Designing a nanobody against an Intrasporangiaceae VOC domain

How does one antibody loop grip a surface that is partly oily and partly charged? On this VOC domain-containing protein from Intrasporangiaceae, the site mixes hydrophobic side chains with aspartates and an arginine, spread over strands and loops. A binder has to cover the nonpolar parts without leaving the polar groups short of partners.

The target sequence is: MFTDVRAVAVGVADTDAAITFFTECLGFEVRMDVPMSATMRWVEVAPHGAATSVALLASNGPPVGIDTGIRFVVDDAAASHARLSAAGVHVDELIVSDYAPPMFDFTDPDGNVYYASQHEG

The starting nanobody, a VHH of 124 residues, is: QVQLVESGGGLVQTGDSLRLSCAASGRTDSILTMGWFRQAPGKERELVAAIDWGSGSTYYADFAKGRFTISRDNAKNMLYLRMSSLKPEDTAVYYCAAITRWYFFLDEKAYKYWGQGTQVTVSS

Residues are numbered sequentially along each chain, not by an antibody scheme. All structures and binding effects described here are inferred by computation, and none has been measured.

At the start, the nanobody engages the target through CDR3. Its R101, W102 and Y103 lie against the target's strands, around R71, M103, F104, D105, V113 and Y115. Its F104, L106, D107, K109 and K112 meet the target's loop residues from D92 to Y99. Mutations always refer to the binder, and each trial is compared with the parent sequence, the best design up to that point.

1. What happens when CDR3 takes T100N/R101K/D107Y? The variant ranks far worse and has no reliable pose. In the parent sequence, R101 forms a salt bridge with target D105 and rests against V113 and Y115, D107 hydrogen-bonds to target S97, and T100 only grazes target D67. Lysine keeps the charge but lacks arginine's flat guanidinium group, while tyrosine replaces a small acid with a ring. Either could matter, and the trial cannot separate them.

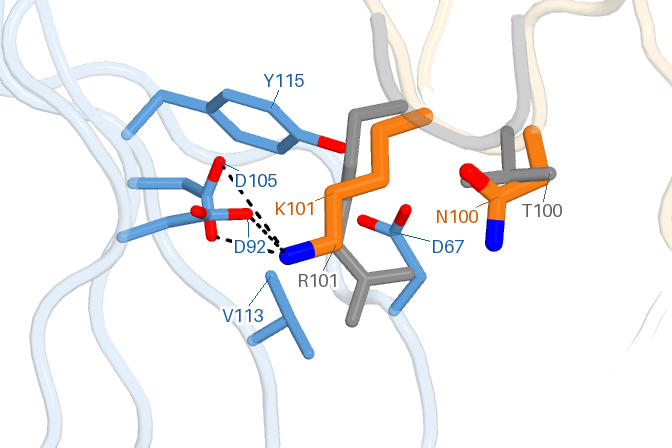
R101K and T100N with target D67, D92, D105, V113 and Y115, showing old side chains in gray, new ones in orange and target residues in blue. In every panel, a dashed line is a polar contact in that particular model; the text counts only contacts that most of the models share.

2. How does R101G/W102L/L106F fare? It is a much poorer predicted binder, and the model cannot place it with confidence. Glycine removes the side chain that pairs with target D105, leucine replaces the indole lying on target Y115, and phenylalanine adds bulk beside target Y99. Losing the salt bridge is a plausible cause, though all three contacts are disturbed at once.

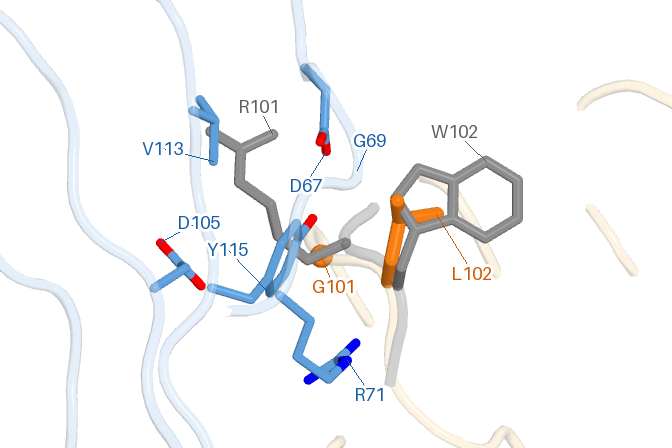
W102L and R101G beside target R71, D105, V113 and Y115.

3. Suppose two neighboring aromatics change, as in W102S/Y103L? This design ranks far worse, with no dependable pose. W102 normally covers target Y115 while its backbone hydrogen-bonds to R71 and Y115. Binder Y103 touches target I95, M103, F104, D105 and Y115, and hydrogen-bonds to both the side chain and backbone of D105. Serine and leucine offer much less surface, and leucine's side chain cannot hydrogen-bond.

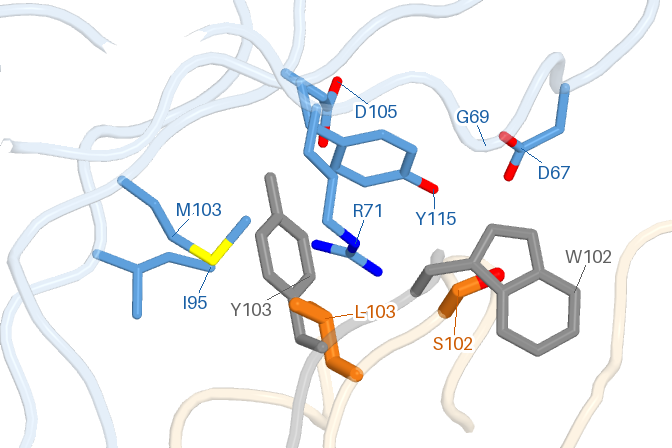
Y103L and W102S among target R71, I95, M103, D105 and Y115.

4. And if the pair is W102Q/Y103L? It ranks about the same as the parent sequence, which stays in place. L103 retains contact only with target M103 and Y115. Q102 keeps the backbone bonds to target R71 and Y115 and also reaches D67, hydrogen-bonding to its side chain and backbone. Binder L106 gains a backbone bond to target Y99. Only position 102 differs from trial 3, so glutamine is clearly preferred to serine here, probably because its longer side chain brings an amide to D67.

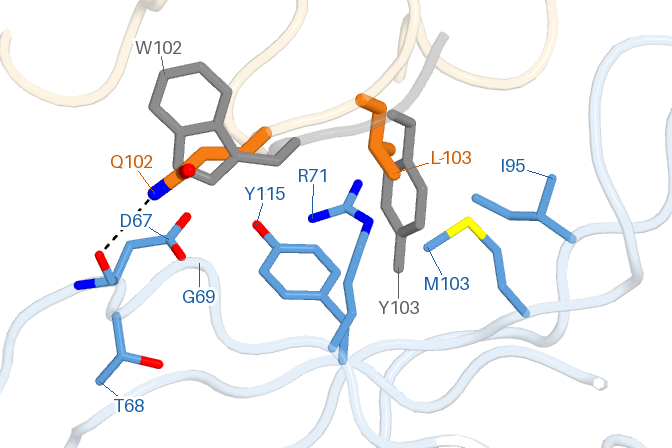
Y103L and W102Q with target D67, R71, I95, M103 and Y115.

5. Where does T100A/R101Y/Y103F leave the design? It ranks far worse, and its position on the target is uncertain. Tyrosine at 101 cannot form a salt bridge, and phenylalanine at 103 keeps the ring but drops the hydroxyl. Both of these binder positions make polar contacts with target D105 in the parent sequence, so that aspartate may be left poorly satisfied.

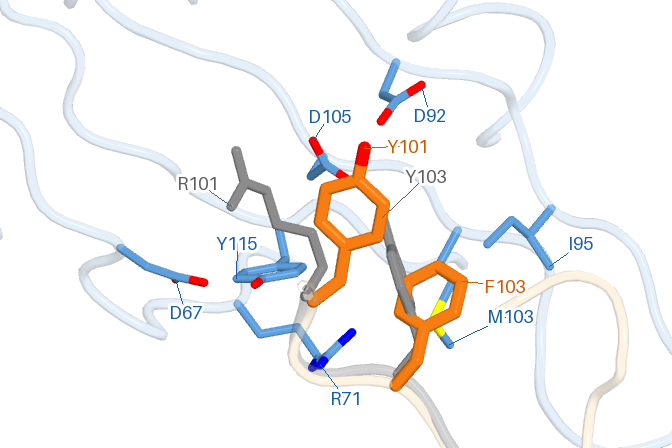
Y103F and R101Y, laid onto the parent's pose, near target R71, M103, D105 and Y115.

6. What comes of R101V/W102V/L106W? The result is a far poorer predicted binder without a settled pose. Valine is short and nonpolar, so it can neither pair with target D105 from position 101 nor cover as much of Y115 from position 102. Tryptophan also demands more room than leucine beside target Y99. The individual costs are unknown.

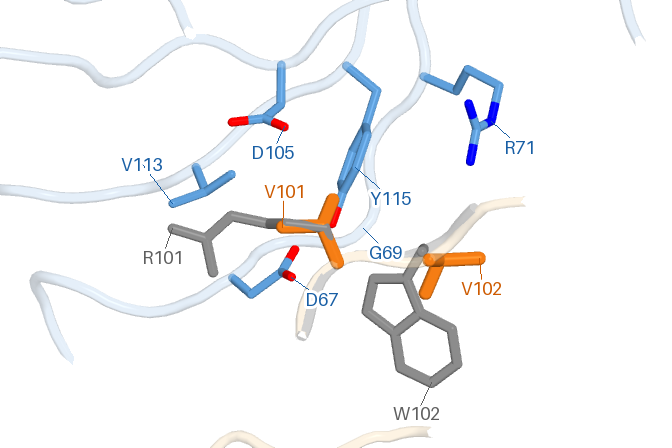
R101V and W102V, superposed on the parent's pose, with target R71, D105, V113 and Y115.

7. What about L106Y/K109R, further along CDR3? This pair ranks far worse too, and yields no trustworthy pose. L106 lies against target Y99, while K109 rests on target I95 and hydrogen-bonds to the backbone of V96. Both replacements are larger and might crowd this target loop, but the old contacts do not readily explain so large a drop.

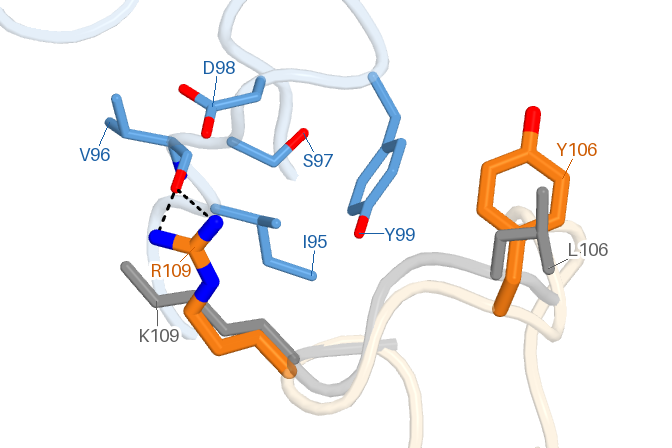
K109R and L106Y along target I95, V96, S97, D98 and Y99.

8. How does R101Y/Y103F rank with T100 left alone? Far worse than the parent sequence, again with no reliable pose. The drop in trial 5 therefore does not require T100A. Removing the charge and the hydroxyl that face target D105 remains a reasonable explanation, although the new ring at 101 could also be a poor fit.

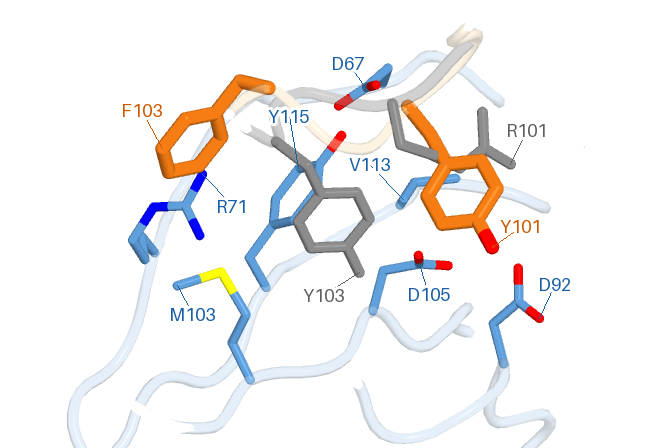
Y103F and R101Y, placed on the parent's pose, beside target M103, D105, V113 and Y115.

9. What if CDR2 and CDR3 change together, in D52N/W102Q/L106E? This is a better predicted binder, and it becomes the parent sequence. Q102 packs against target D67 and hydrogen-bonds to it, while keeping tryptophan's contact with Y115 and the backbone bonds to R71 and Y115. E106 lies against target Y99 as leucine did, and binder F104 gains contact with target A100. Position 52 has no lasting target contact before or after. Glutamine, now alongside an intact Y103, is the likeliest contributor, but its share is not isolated.

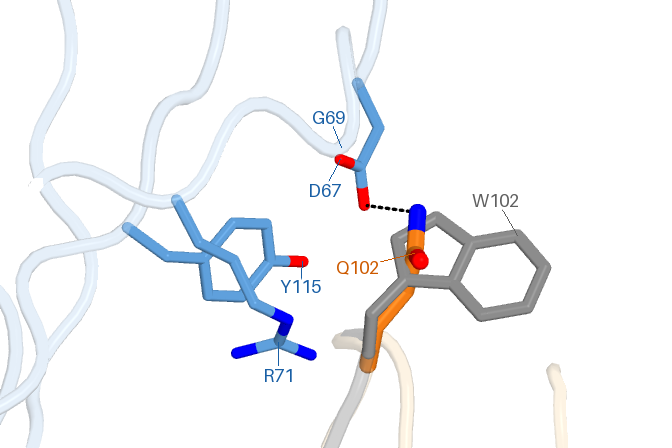
W102Q with target D67, G69, R71 and Y115.

10. On this background, what does R101W/Q102S/E106V do? It ranks far worse, and no pose can be trusted. Tryptophan offers no charge to target D105, serine is probably too short to reach D67 as glutamine does, and valine changes the shape presented to target Y99. The outcome agrees with the earlier results at 101 and 102 without singling out either.

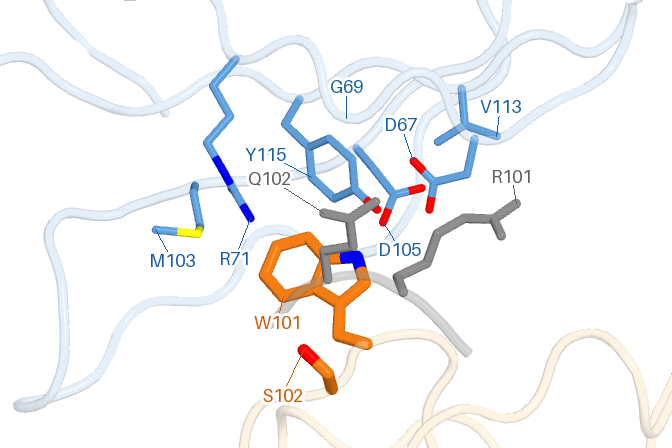
R101W and Q102S, laid onto the parent's pose, near target D67, R71, D105 and Y115.

11. What follows from S55G/D107E/A110Y? The design ranks better, and all three mutations are carried forward. A110 only brushes target I95, whereas Y110 packs against it and hydrogen-bonds to S97. E107 keeps aspartate's contacts with target S97 and Y99 and adds a bond to the backbone of D98, though it also nears that residue's negative charge. Binder F104 loses contact with target Y99, and position 55 in CDR2 stays off the interface. Fuller coverage of the target loop plausibly outweighs the costs.

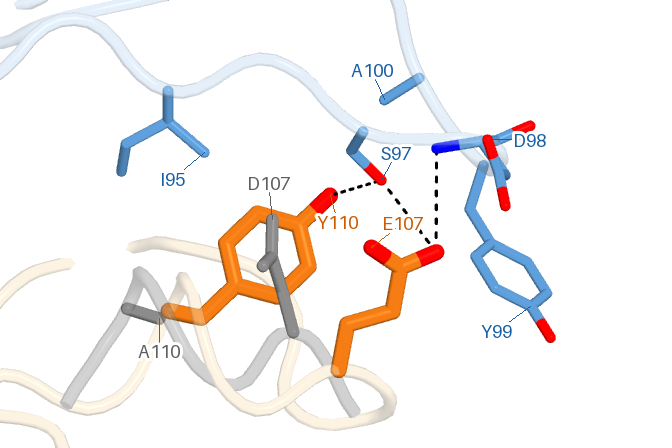
D107E and A110Y against target I95, S97, D98, Y99 and A100.

12. How does R101K/Q102L/Y110V compare? It ranks worse, although it keeps an interpretable pose. K101 forms salt bridges with both D92 and D105 of the target but loses V113. L102 preserves the backbone bonds and the contact with target Y115 while giving up D67. V110 still touches target I95 but cannot bond to S97, and binder Y103 trades target I95 for target F104. The extra salt bridge apparently does not repay the lost packing and hydrogen bonds.

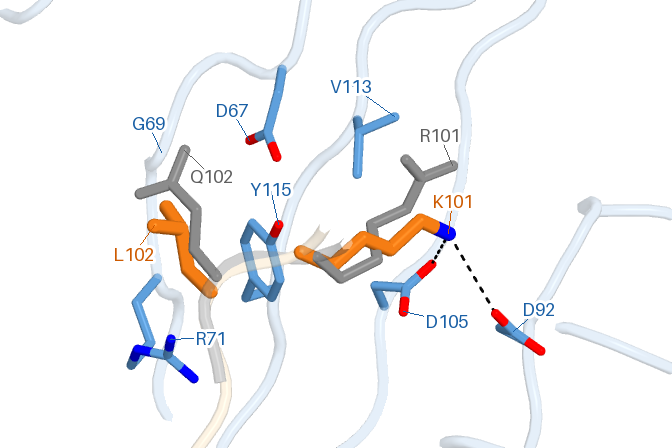
R101K and Q102L with target D67, R71, D92, D105, V113 and Y115.

13. What is the effect of R101K/F104V/E107F? Predicted binding is much poorer, and the pose is unresolved. Valine shrinks the binder side chain that touches target A100, and phenylalanine at 107 cannot make glutamate's side-chain hydrogen bonds along target S97 and D98. Since K101 retains a pose in trial 12, the other two mutations may add to the damage.

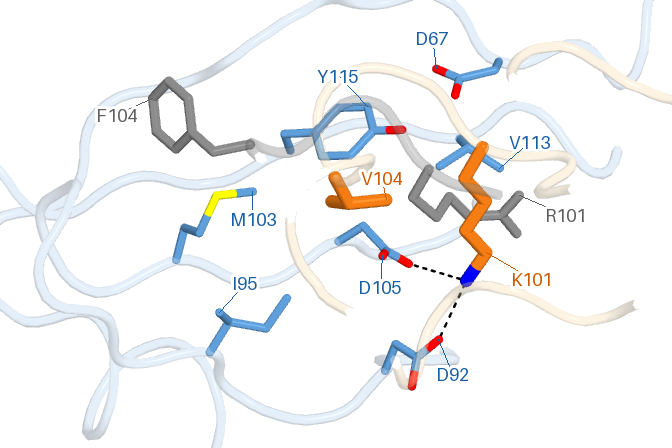
R101K and F104V near target D92, I95, M103, D105, V113 and Y115.

14. Where does Y103I/E107Y/K112H land? It ranks far worse, with no credible placement on the target. Isoleucine lacks the ring and hydroxyl that Y103 presents to the target's strands, and tyrosine is much bulkier than E107 beside target S97. Histidine, short and mostly neutral, is unlikely to sustain the salt bridge from K112 to target D92. Any of these could contribute.

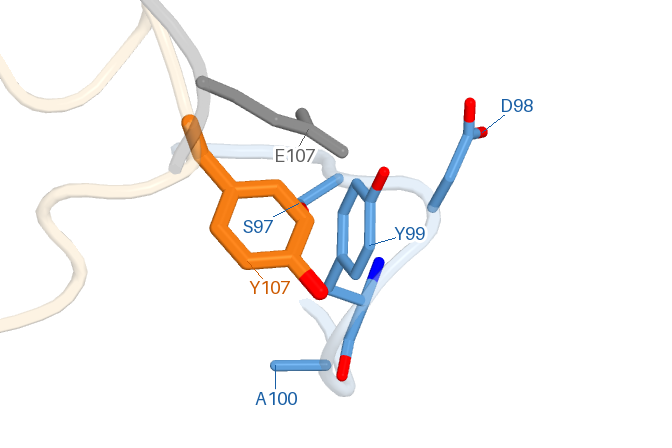
E107Y, superposed on the parent's pose, beside target S97, D98, Y99 and A100.

15. What does the adjacent pair Y103F/F104K bring? A far poorer predicted binder, whose pose is uncertain. The hydroxyl available to target D105 disappears, and a charged lysine replaces the ring against target A100. Every variant with Y103F ranks far worse, which suggests that the hydroxyl helps. Yet the mutation never appears alone, and trial 4 holds level without a hydroxyl there.

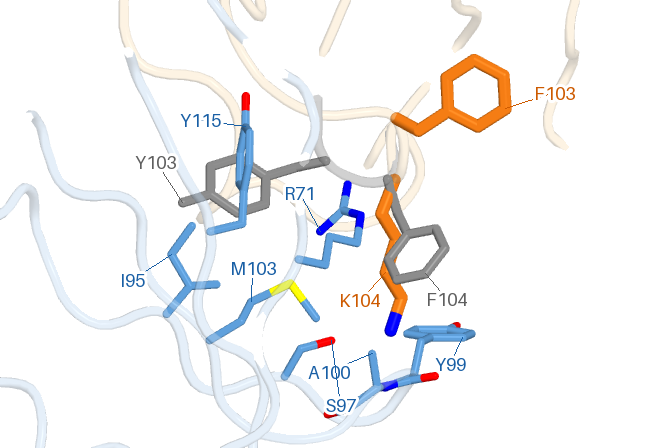
Y103F and F104K, placed on the parent's pose, among target I95, Y99, A100, M103 and Y115.

16. How about T100P/F104H/E107D? This variant ranks far worse and lacks a dependable pose. Proline constrains the backbone just before binder R101, histidine puts a more polar ring against target A100, and aspartate shortens the reach toward target D98. Aspartate at 107 supports a pose in the starting design, so suspicion falls more on the other two.

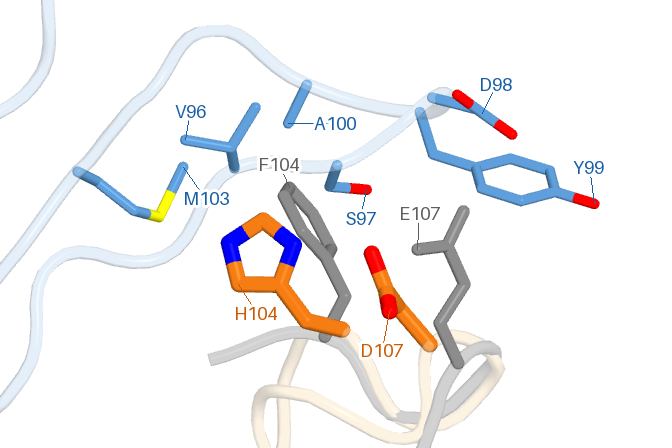
F104H and E107D, laid onto the parent's pose, along target S97, D98, Y99, A100 and M103.

17. What does Y103L/E107D/E108P produce? It ranks far worse, and the model settles on no pose. Leucine removes the tyrosine side chain that bonds to target D105, but L103, Q102 and D107 coexist in trial 4 without such a drop. Binder E108 has no persistent target contact, so proline may act by distorting CDR3, although the backgrounds differ in other ways too.

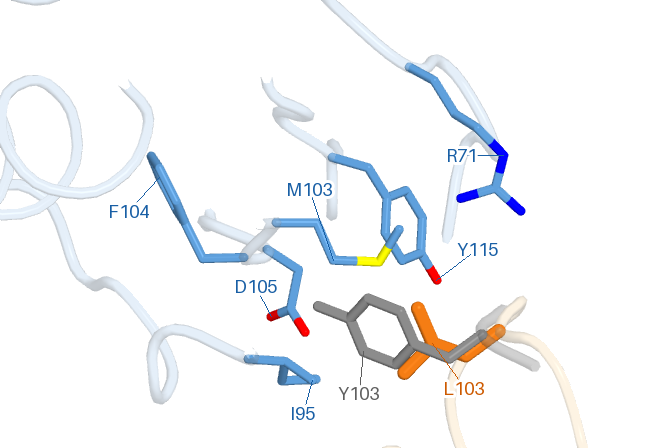
Y103L with target R71, I95, M103, F104, D105 and Y115.

18. What happens with S30D in CDR1 and I99L in CDR3? The pair ranks better and enters the parent sequence. Neither position holds a steady target contact before or after, but binder F104 regains target Y99 and adds M103. A subtle repositioning of CDR3 is possible, though the contacts do not show how either mutation would cause it.

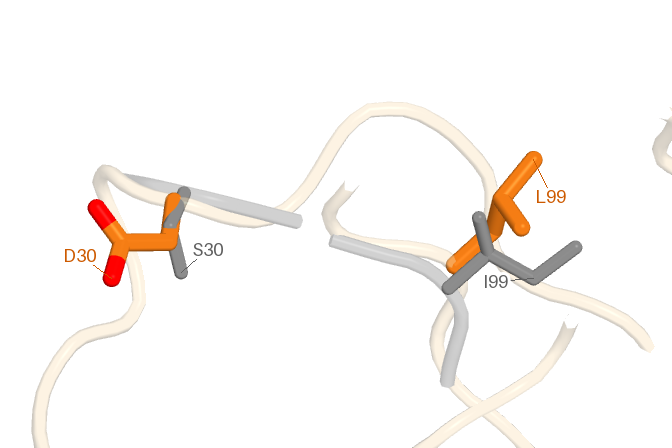
Close-up of S30D and I99L, with no target residue near enough to be drawn.

The best design overall comes from trial 18 and carries S30D/D52N/S55G/I99L/W102Q/L106E/D107E/A110Y. It ranks far better than the start, and its predicted interface is of moderate confidence.

Its sequence is: QVQLVESGGGLVQTGDSLRLSCAASGRTDDILTMGWFRQAPGKERELVAAINWGGGSTYYADFAKGRFTISRDNAKNMLYLRMSSLKPEDTAVYYCAALTRQYFFEEEKYYKYWGQGTQVTVSS

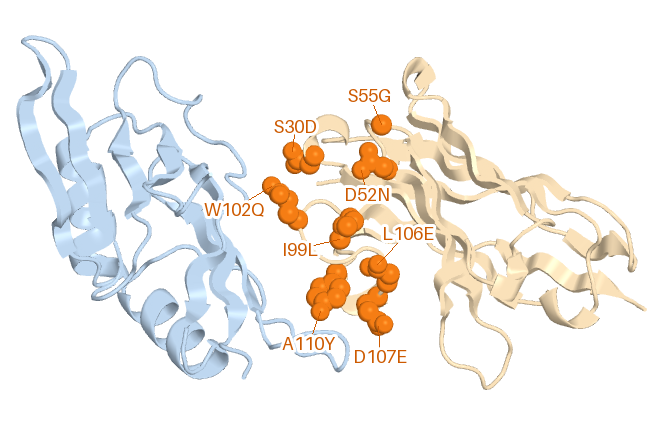
The whole final complex, with the target in pale blue, the binder in pale orange and side chains that differ from the start as orange spheres.

So what does this target want? The predictions favor a core at binder positions 101 to 103. Arginine at 101 pairs with target D105 and covers V113 and Y115. Glutamine at 102 offers an amide to target D67 while its backbone bonds to R71 and Y115. Tyrosine at 103 joins hydrophobic contact on target I95, M103 and Y115 with hydrogen bonds to D105.

Around that core, the predictions favor phenylalanine at binder position 104, against target Y99, A100 and M103, and tyrosine at 110, against target I95. Glutamates at 106 and 107 lie on target Y99, with E106 also hydrogen-bonding to it. The bonds from E107 and Y110 to target S97 are absent from the final model, so they seem less dependable than the packing. Binder K109 bonds to the backbone of target V96, and K112 pairs with target D92.

The predictions discourage replacing binder R101, even with lysine, or giving up binder Y103 or F104. They also count against small or aliphatic side chains at 102, aromatic rings at 106 or 107, and proline at 100 or 108. Because these mutations always come in combination, each warning is a pattern across designs rather than a proven effect of one residue.